The binder covers a surface where the helices and strands of its target, a major allergen from Styela, come together. Aromatic and aliphatic side chains line this patch, with small residues along one side and polar or charged ones around the edges. The binder is a 66-residue miniprotein with three helices.

The target sequence, which may be one domain of the full protein, is: MAFAGTYVLTGRVNYEKFAEASGATPEQIAKGKDVKPKTEITVNGDTYTVKRIFPNQTTTNTFTLGVPTELTLVEGKKAKATVTLEGGKLITQNENSKSVTELSGSELKETITFKGETMSRTSTRA

The starting binder is: MEYESEEDRRLAEELMRFLEEYVERGRRRGYSKFEIAYDLIEIFIAFAGFYPYSSEVFKEVMKKLR

Predicted starting complex, target first:
């Protein structure tokens, strides 16, 4: 399946602006740039399982396209969202943001738009 | 902080309590302030569309890691 695979972060665009909005200092942002999270995606029909592996935590979410689901944002905290597939892209739209995940060759690109600002992450298939 | 509604206040307070617990848990587990700060940045990005006043709440919590 096209999205299925294991991906390791290779790039970020406009990350600093979002980090600054959270209150992070330049030193905190700089120290975080060496972290390279992994994303593992498995697909069974319209059902996706996305595992995100960070140094201090791992989250796993299973959702079916078009079905409202309680997604784990971080260990101990969940939010309701519906993921759809449109034009080959995984889309999550909520009241205040839009998230788009797309695959181009071996490159997974995740884009989030919040209050008119856009951040993206690029990960490469391992 | 001045909220537009009671629901907004409740959501912001819920987020504050969760983040404060998250920081304390990280400290008990021996994570450095930079490791915890990295987590908070990633959590902020994930939460940005789900909580009103998220920037303000995160800024207050992040001060504890300076």

The binder's second helix makes most of the contacts, reaching the target's Tyr15, Phe18, Leu73, Val74 and Phe114, among others. Its first helix lies by target residues Val74 to Lys77, and its third runs along Ala21 to Ala24. Each variant puts one mutation into the working design, the best binder so far, and is compared with it. All structures and effects here come from computation, and none has been measured in an experiment.

F58M, in the third helix, brings a large predicted loss. The binder's Phe58 rests against the target's Ser22, but with methionine the complex can no longer be modelled reliably. A rigid ring may support this contact better than a flexible chain, though there is no trustworthy structure to check that against.

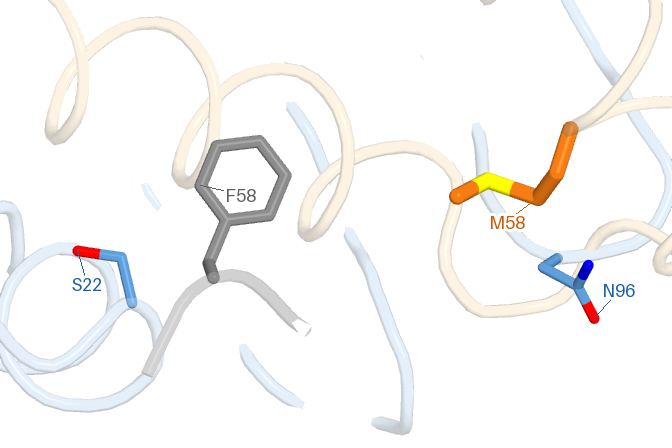
F58M laid onto the earlier design's pose near target Ser22 and Asn96, with the old side chain in gray, the new one in orange and the target's residues in blue. In every panel, a dashed line is a polar contact in that particular model; only those that persist from model to model count as bonds in the text.

I41F, in the second helix, has a strongly negative predicted effect. Isoleucine here fits among the target's Tyr15, Ala19 and Ala24, whereas the phenylalanine variant finds no convincing binding position. Both side chains are hydrophobic, so size or shape is the likelier problem.

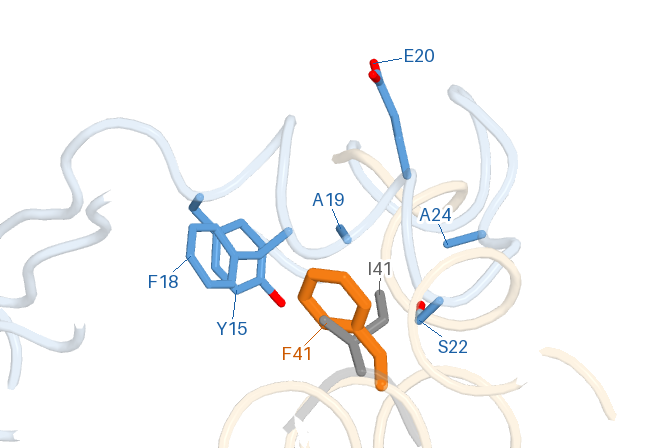
I41F laid onto the earlier design's pose, with target Tyr15, Phe18, Ala19, Glu20, Ser22 and Ala24.

With I43N, the design is predicted to bind far more weakly. Asparagine keeps the isoleucine's contact with target Val74 and adds a hydrogen bond to Gln57. Elsewhere, however, binder Ile45 leaves target Tyr15, and binder Lys59 loses its backbone hydrogen bond to target Ser22. The new bond apparently cannot make up for these losses and for setting a polar amide against a valine.

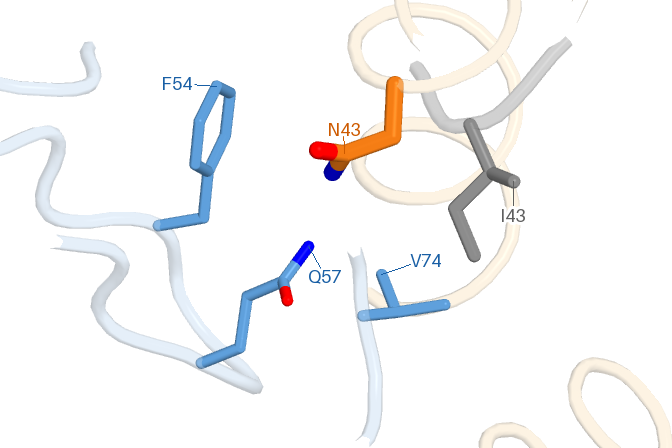
I43N with target Phe54, Gln57 and Val74.

M62W produces a large predicted loss. The binder's Met62 lies along the target's Ser22, Gly23 and Ala24, and with tryptophan the placement of the binder becomes uncertain. Methionine can bend to follow such a stretch of small residues, which a broad, rigid indole may be unable to do.

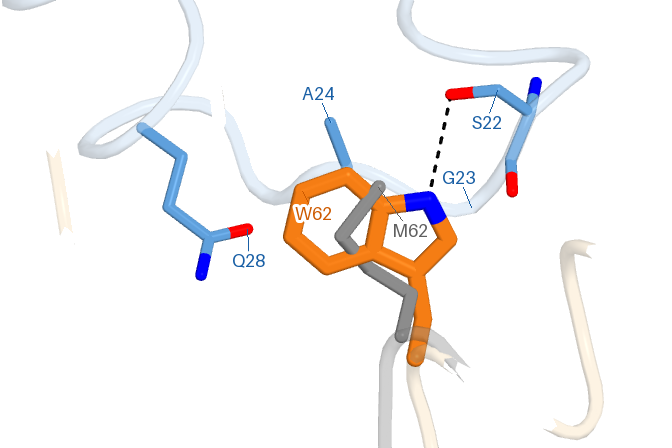
M62W with target Ser22, Gly23, Ala24 and Gln28.

For A48K, the predicted effect is sharply negative. The methyl group of binder Ala48 touches target Phe114, while the lysine variant yields no dependable complex. A long, charged side chain is probably hard to accommodate in this nonpolar spot.

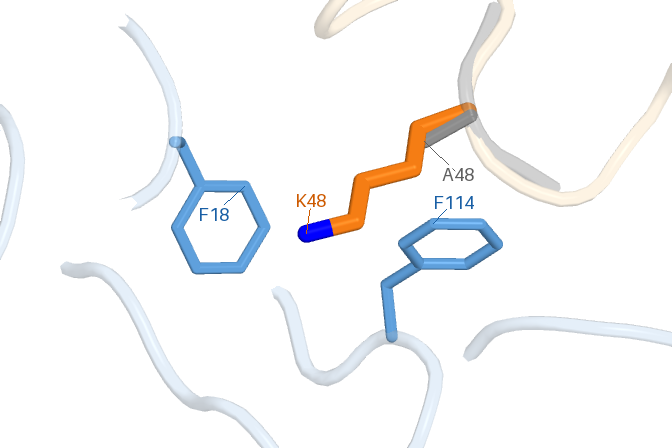
A48K laid onto the earlier design's pose, with target Phe18 and Phe114.

K59R gives a predicted gain. Like the lysine, arginine touches target Gly23 and forms a backbone-to-backbone hydrogen bond with Ser22. It also hydrogen bonds to the backbone of target Glu20. Its guanidinium group reaches farther and offers more hydrogen bond donors at the same charge, which plausibly explains the improvement. K59R joins the working design.

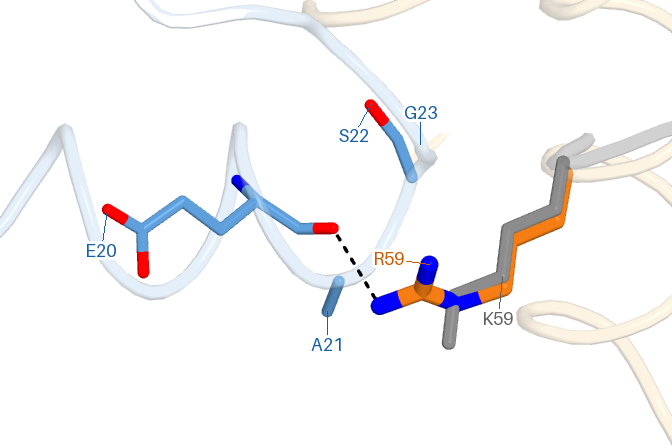
K59R with target Glu20, Ala21, Ser22 and Gly23.

Y31W, in the loop before the second helix, is predicted to weaken binding greatly. The binder's Tyr31 leans on target Asn56, but tryptophan leaves the binder without a well-defined position. The larger ring system may not fit here, although no reliable contacts are available to confirm it.

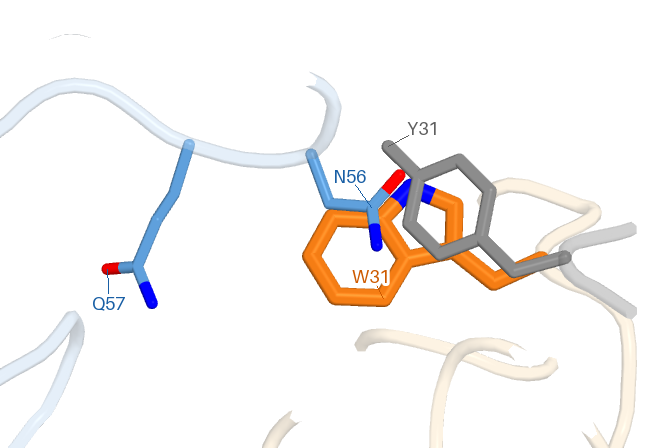
Y31W laid onto the earlier design's pose, with target Asn56 and Gln57.

With S55I, the binder is predicted to bind more tightly. Serine at this third-helix position hydrogen bonds to the backbone of target Ala21. Isoleucine gives up that bond and settles against target Phe114. Binder Phe44 now reaches the same ring, and binder Arg59 gains contact with target Ala21. Covering the aromatic ring with nonpolar side chains seems to be worth more than the lost bond. The working design now carries K59R and S55I.

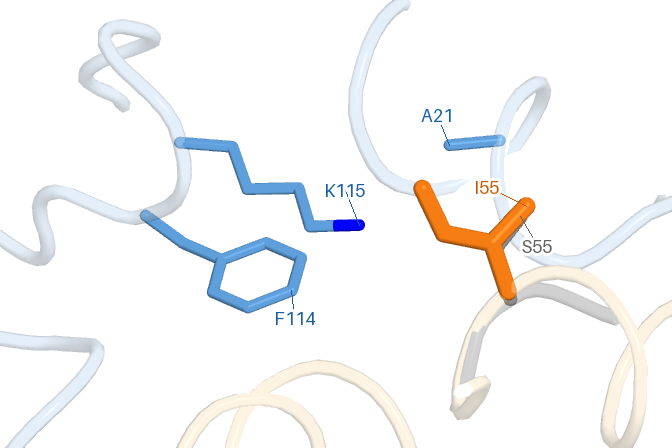
S55I with target Ala21, Phe114 and Lys115.

S54Q leads to a large predicted loss. Binder Ser54 only grazes target Phe114, and glutamine makes no consistent contact at all, yet the whole binder moves. Binder Tyr22 gains a backbone hydrogen bond with target Asn56, and binder Arg25 pairs with target Glu75. Meanwhile, binder Asp39 lets go of Asn56, and the salt bridge from binder Glu14 to target Lys77 breaks. The contacts do not reveal why this mutation causes the move.

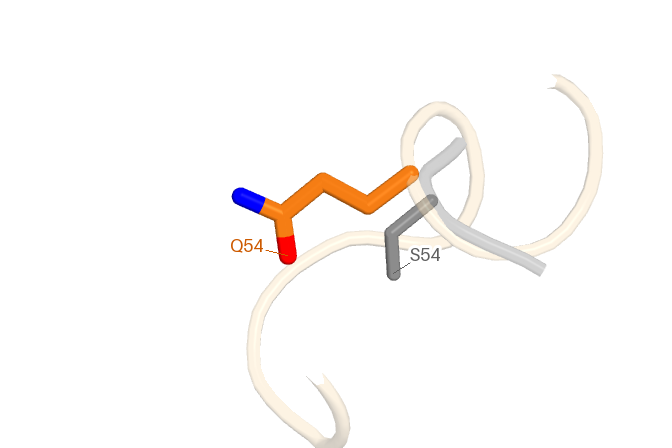
S54Q with the old binder laid onto the new pose and no target residue close enough to be drawn.

The predicted effect of I45M is strongly negative. Binder Ile45 nestles among the target's Tyr15, Phe18, Ile112 and Met119, and methionine keeps all of these except Ile112. Binder Phe47 also comes away from target Val74 and Lys77, and binder Arg59 from target Ala21, although contacts appear with target Ala81 and Lys115. The branched shape of isoleucine likely fills this pocket in a way that a straight chain of similar size does not.

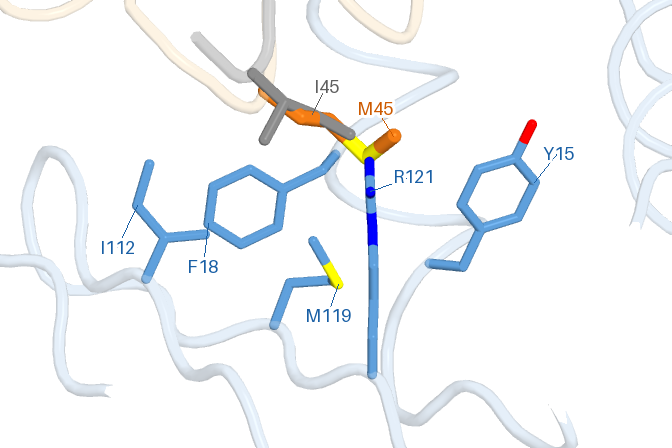
I45M with target Tyr15, Phe18, Ile112, Met119 and Arg121.

Y31E leaves predicted binding about the same. Glutamate touches target Asn56 as tyrosine does. Binder Asp39 loses its hold on that asparagine, while binder Ala46 and Phe47 gain contacts with target Leu73 and Ala79, respectively. An aromatic ring therefore seems unnecessary here, and the trouble with tryptophan may be its bulk. The working design keeps Tyr31.

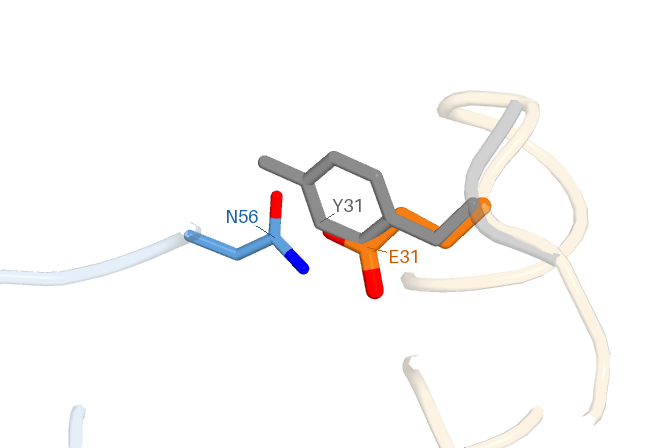
Y31E with target Asn56.

A46M is essentially neutral in the prediction. Methionine makes full contact with target Leu73, which alanine only brushes, but binder Phe50 loses its own contact with that leucine. One nonpolar contact appears to replace another, and a new salt bridge from binder Arg25 to target Glu75 does not tip the balance. The mutation is not carried forward.

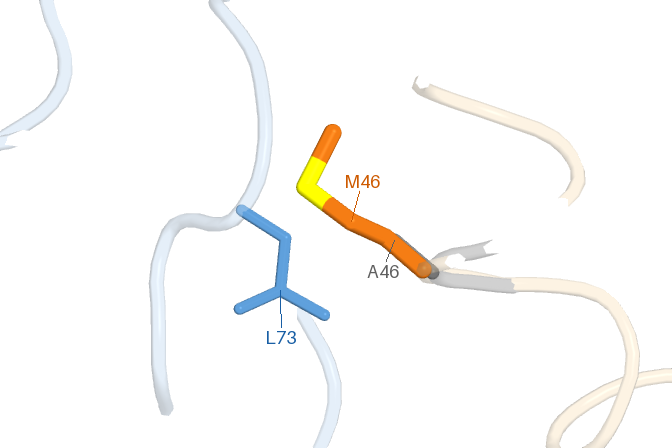
A46M with target Leu73.

A37Y results in a large predicted loss. Tyrosine keeps the alanine's contact with target Gln28 and adds a hydrogen bond to it, and binder Tyr31 gains one to the backbone of target Asn56. However, binder Phe34 parts from target Glu27, and binder Met62 from target Ser22. The ring may wedge its neighbors away from a surface that alanine lets them approach closely.

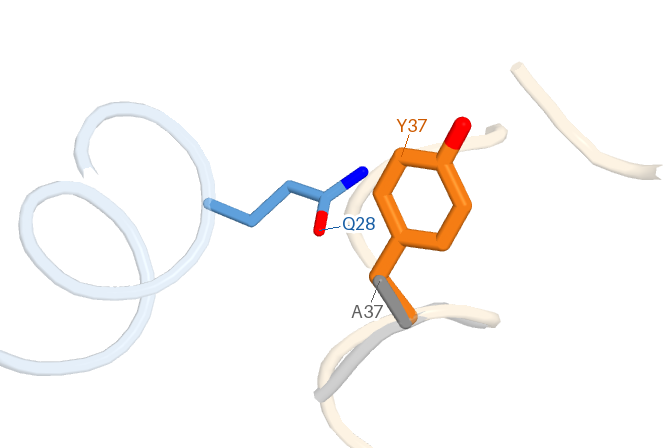
A37Y with target Gln28.

The A48N variant is predicted to bind more weakly. Asparagine still touches target Phe114, and the position gains a backbone hydrogen bond with target Ser97. Binder Tyr38 also forms a hydrogen bond to target Arg12, but binder Phe44 loses contact with target Phe18. Together with the heavier predicted loss for lysine, this suggests that the position suits something small and nonpolar.

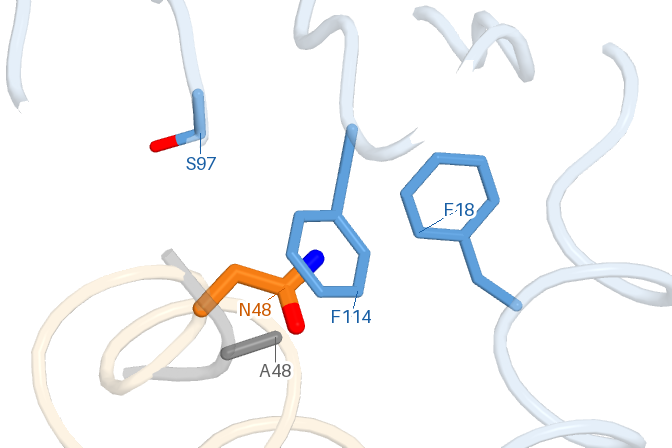
A48N with target Phe18, Ser97 and Phe114.

I41V carries a large predicted loss. Valine, shorter by a single carbon, still meets target Tyr15 and Ala19 but no longer reaches Ala24. A new contact between binder Phe50 and target Ala81 does not compensate. Since both a larger and a smaller hydrophobic residue fare badly, this site appears closely matched to isoleucine.

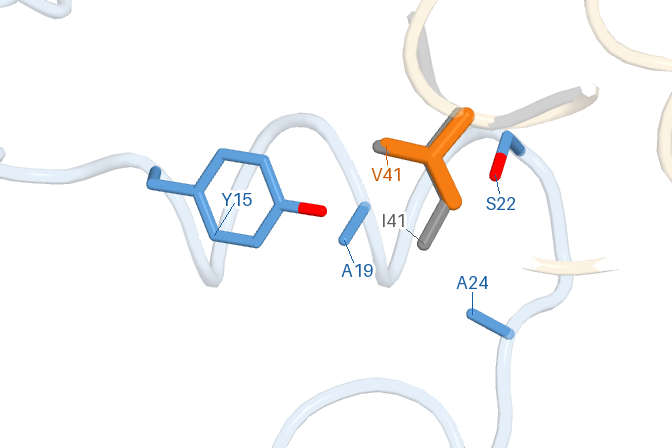
I41V with target Tyr15, Ala19, Ser22 and Ala24.

For I55T, the predicted effect is negative. Where isoleucine sits against target Phe114, threonine only skims that ring and the nearby Ala21 and Lys115. Threonine is branched too, but shorter and more polar. As serine also trails isoleucine here, nonpolar reach toward Phe114 is probably what matters.

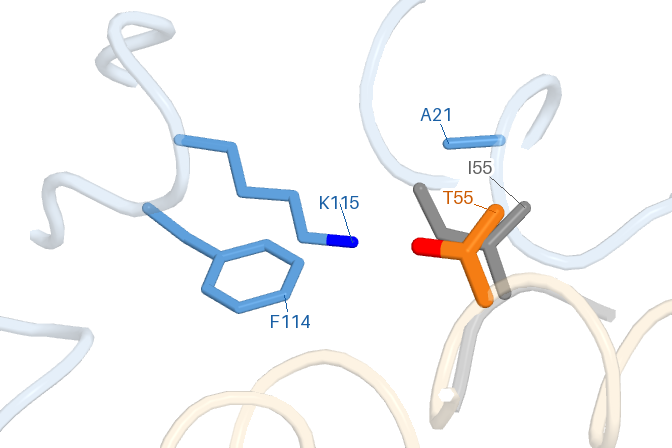
I55T with target Ala21, Phe114 and Lys115.

F44Y is predicted to weaken binding. Phenylalanine contacts the target's Phe18, Ala21, Ser22 and Phe114, while tyrosine retains only Ala21 and Ser22. The binder's first helix also loses its links to target Gln57, Glu75 and Gly76, though binder Phe50 and Tyr51 pick up contacts. The added hydroxyl likely sits poorly beside the target's aromatic rings and displaces the side chain.

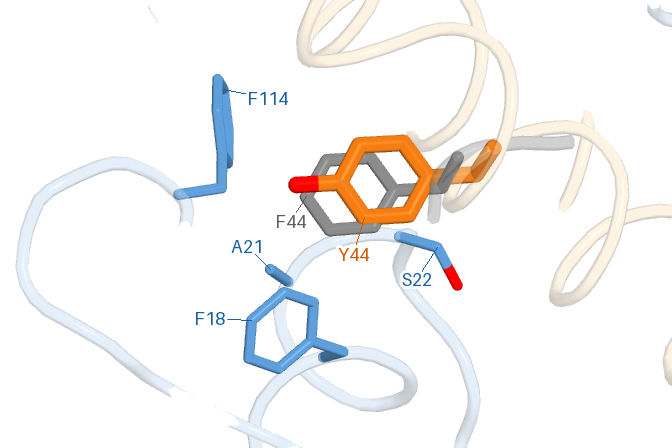
F44Y with target Phe18, Ala21, Ser22 and Phe114.

The best design overall carries K59R and S55I, both in the third helix. It is predicted to bind far more tightly than the starting binder, and its interface is modelled with confidence. Its sequence is: MEYESEEDRRLAEELMRFLEEYVERGRRRGYSKFEIAYDLIEIFIAFAGFYPYSIEVFREVMKKLR

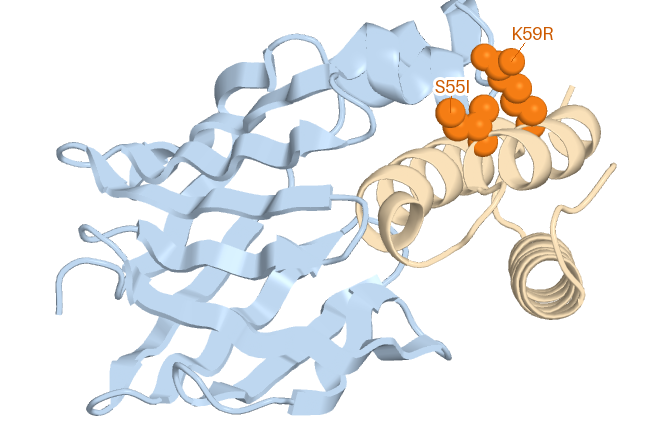
The whole final complex, with the target in pale blue, the binder in pale orange and the side chains that differ from the start as orange spheres.

For this target, the predictions favor a closely fitted nonpolar core on the binder's second helix. That means isoleucine at 41 against target Tyr15, Ala19 and Ala24, isoleucine at 43 against Val74, and isoleucine at 45 in the pocket that includes Ile112 and Met119. The target's Phe114 is best covered by the binder's Phe44, a small Ala48 and Ile55. Binder position 37 favors alanine beside target Gln28.

Along the target's Glu20 to Ala24 stretch, the predictions favor phenylalanine at binder position 58, methionine at 62 and an arginine at 59 that can bond to the target's backbone, at Ala21 in the final model. Polar pairs complete the interface, including binder Glu14 with target Lys77 and binder Glu42 with target Arg121, though neither binder residue is mutated here. Binder position 31 tolerates glutamate and 46 tolerates methionine, with no predicted benefit.

The changes to avoid are bulky rings at binder positions 31, 37, 41 and 62, polar or charged groups at 43, 44, 48 and 55, and glutamine in place of Ser54. Even conservative swaps at 41 and 45 are costly in the predictions, and a new hydrogen bond does not appear to pay when it disturbs the nonpolar fit around it.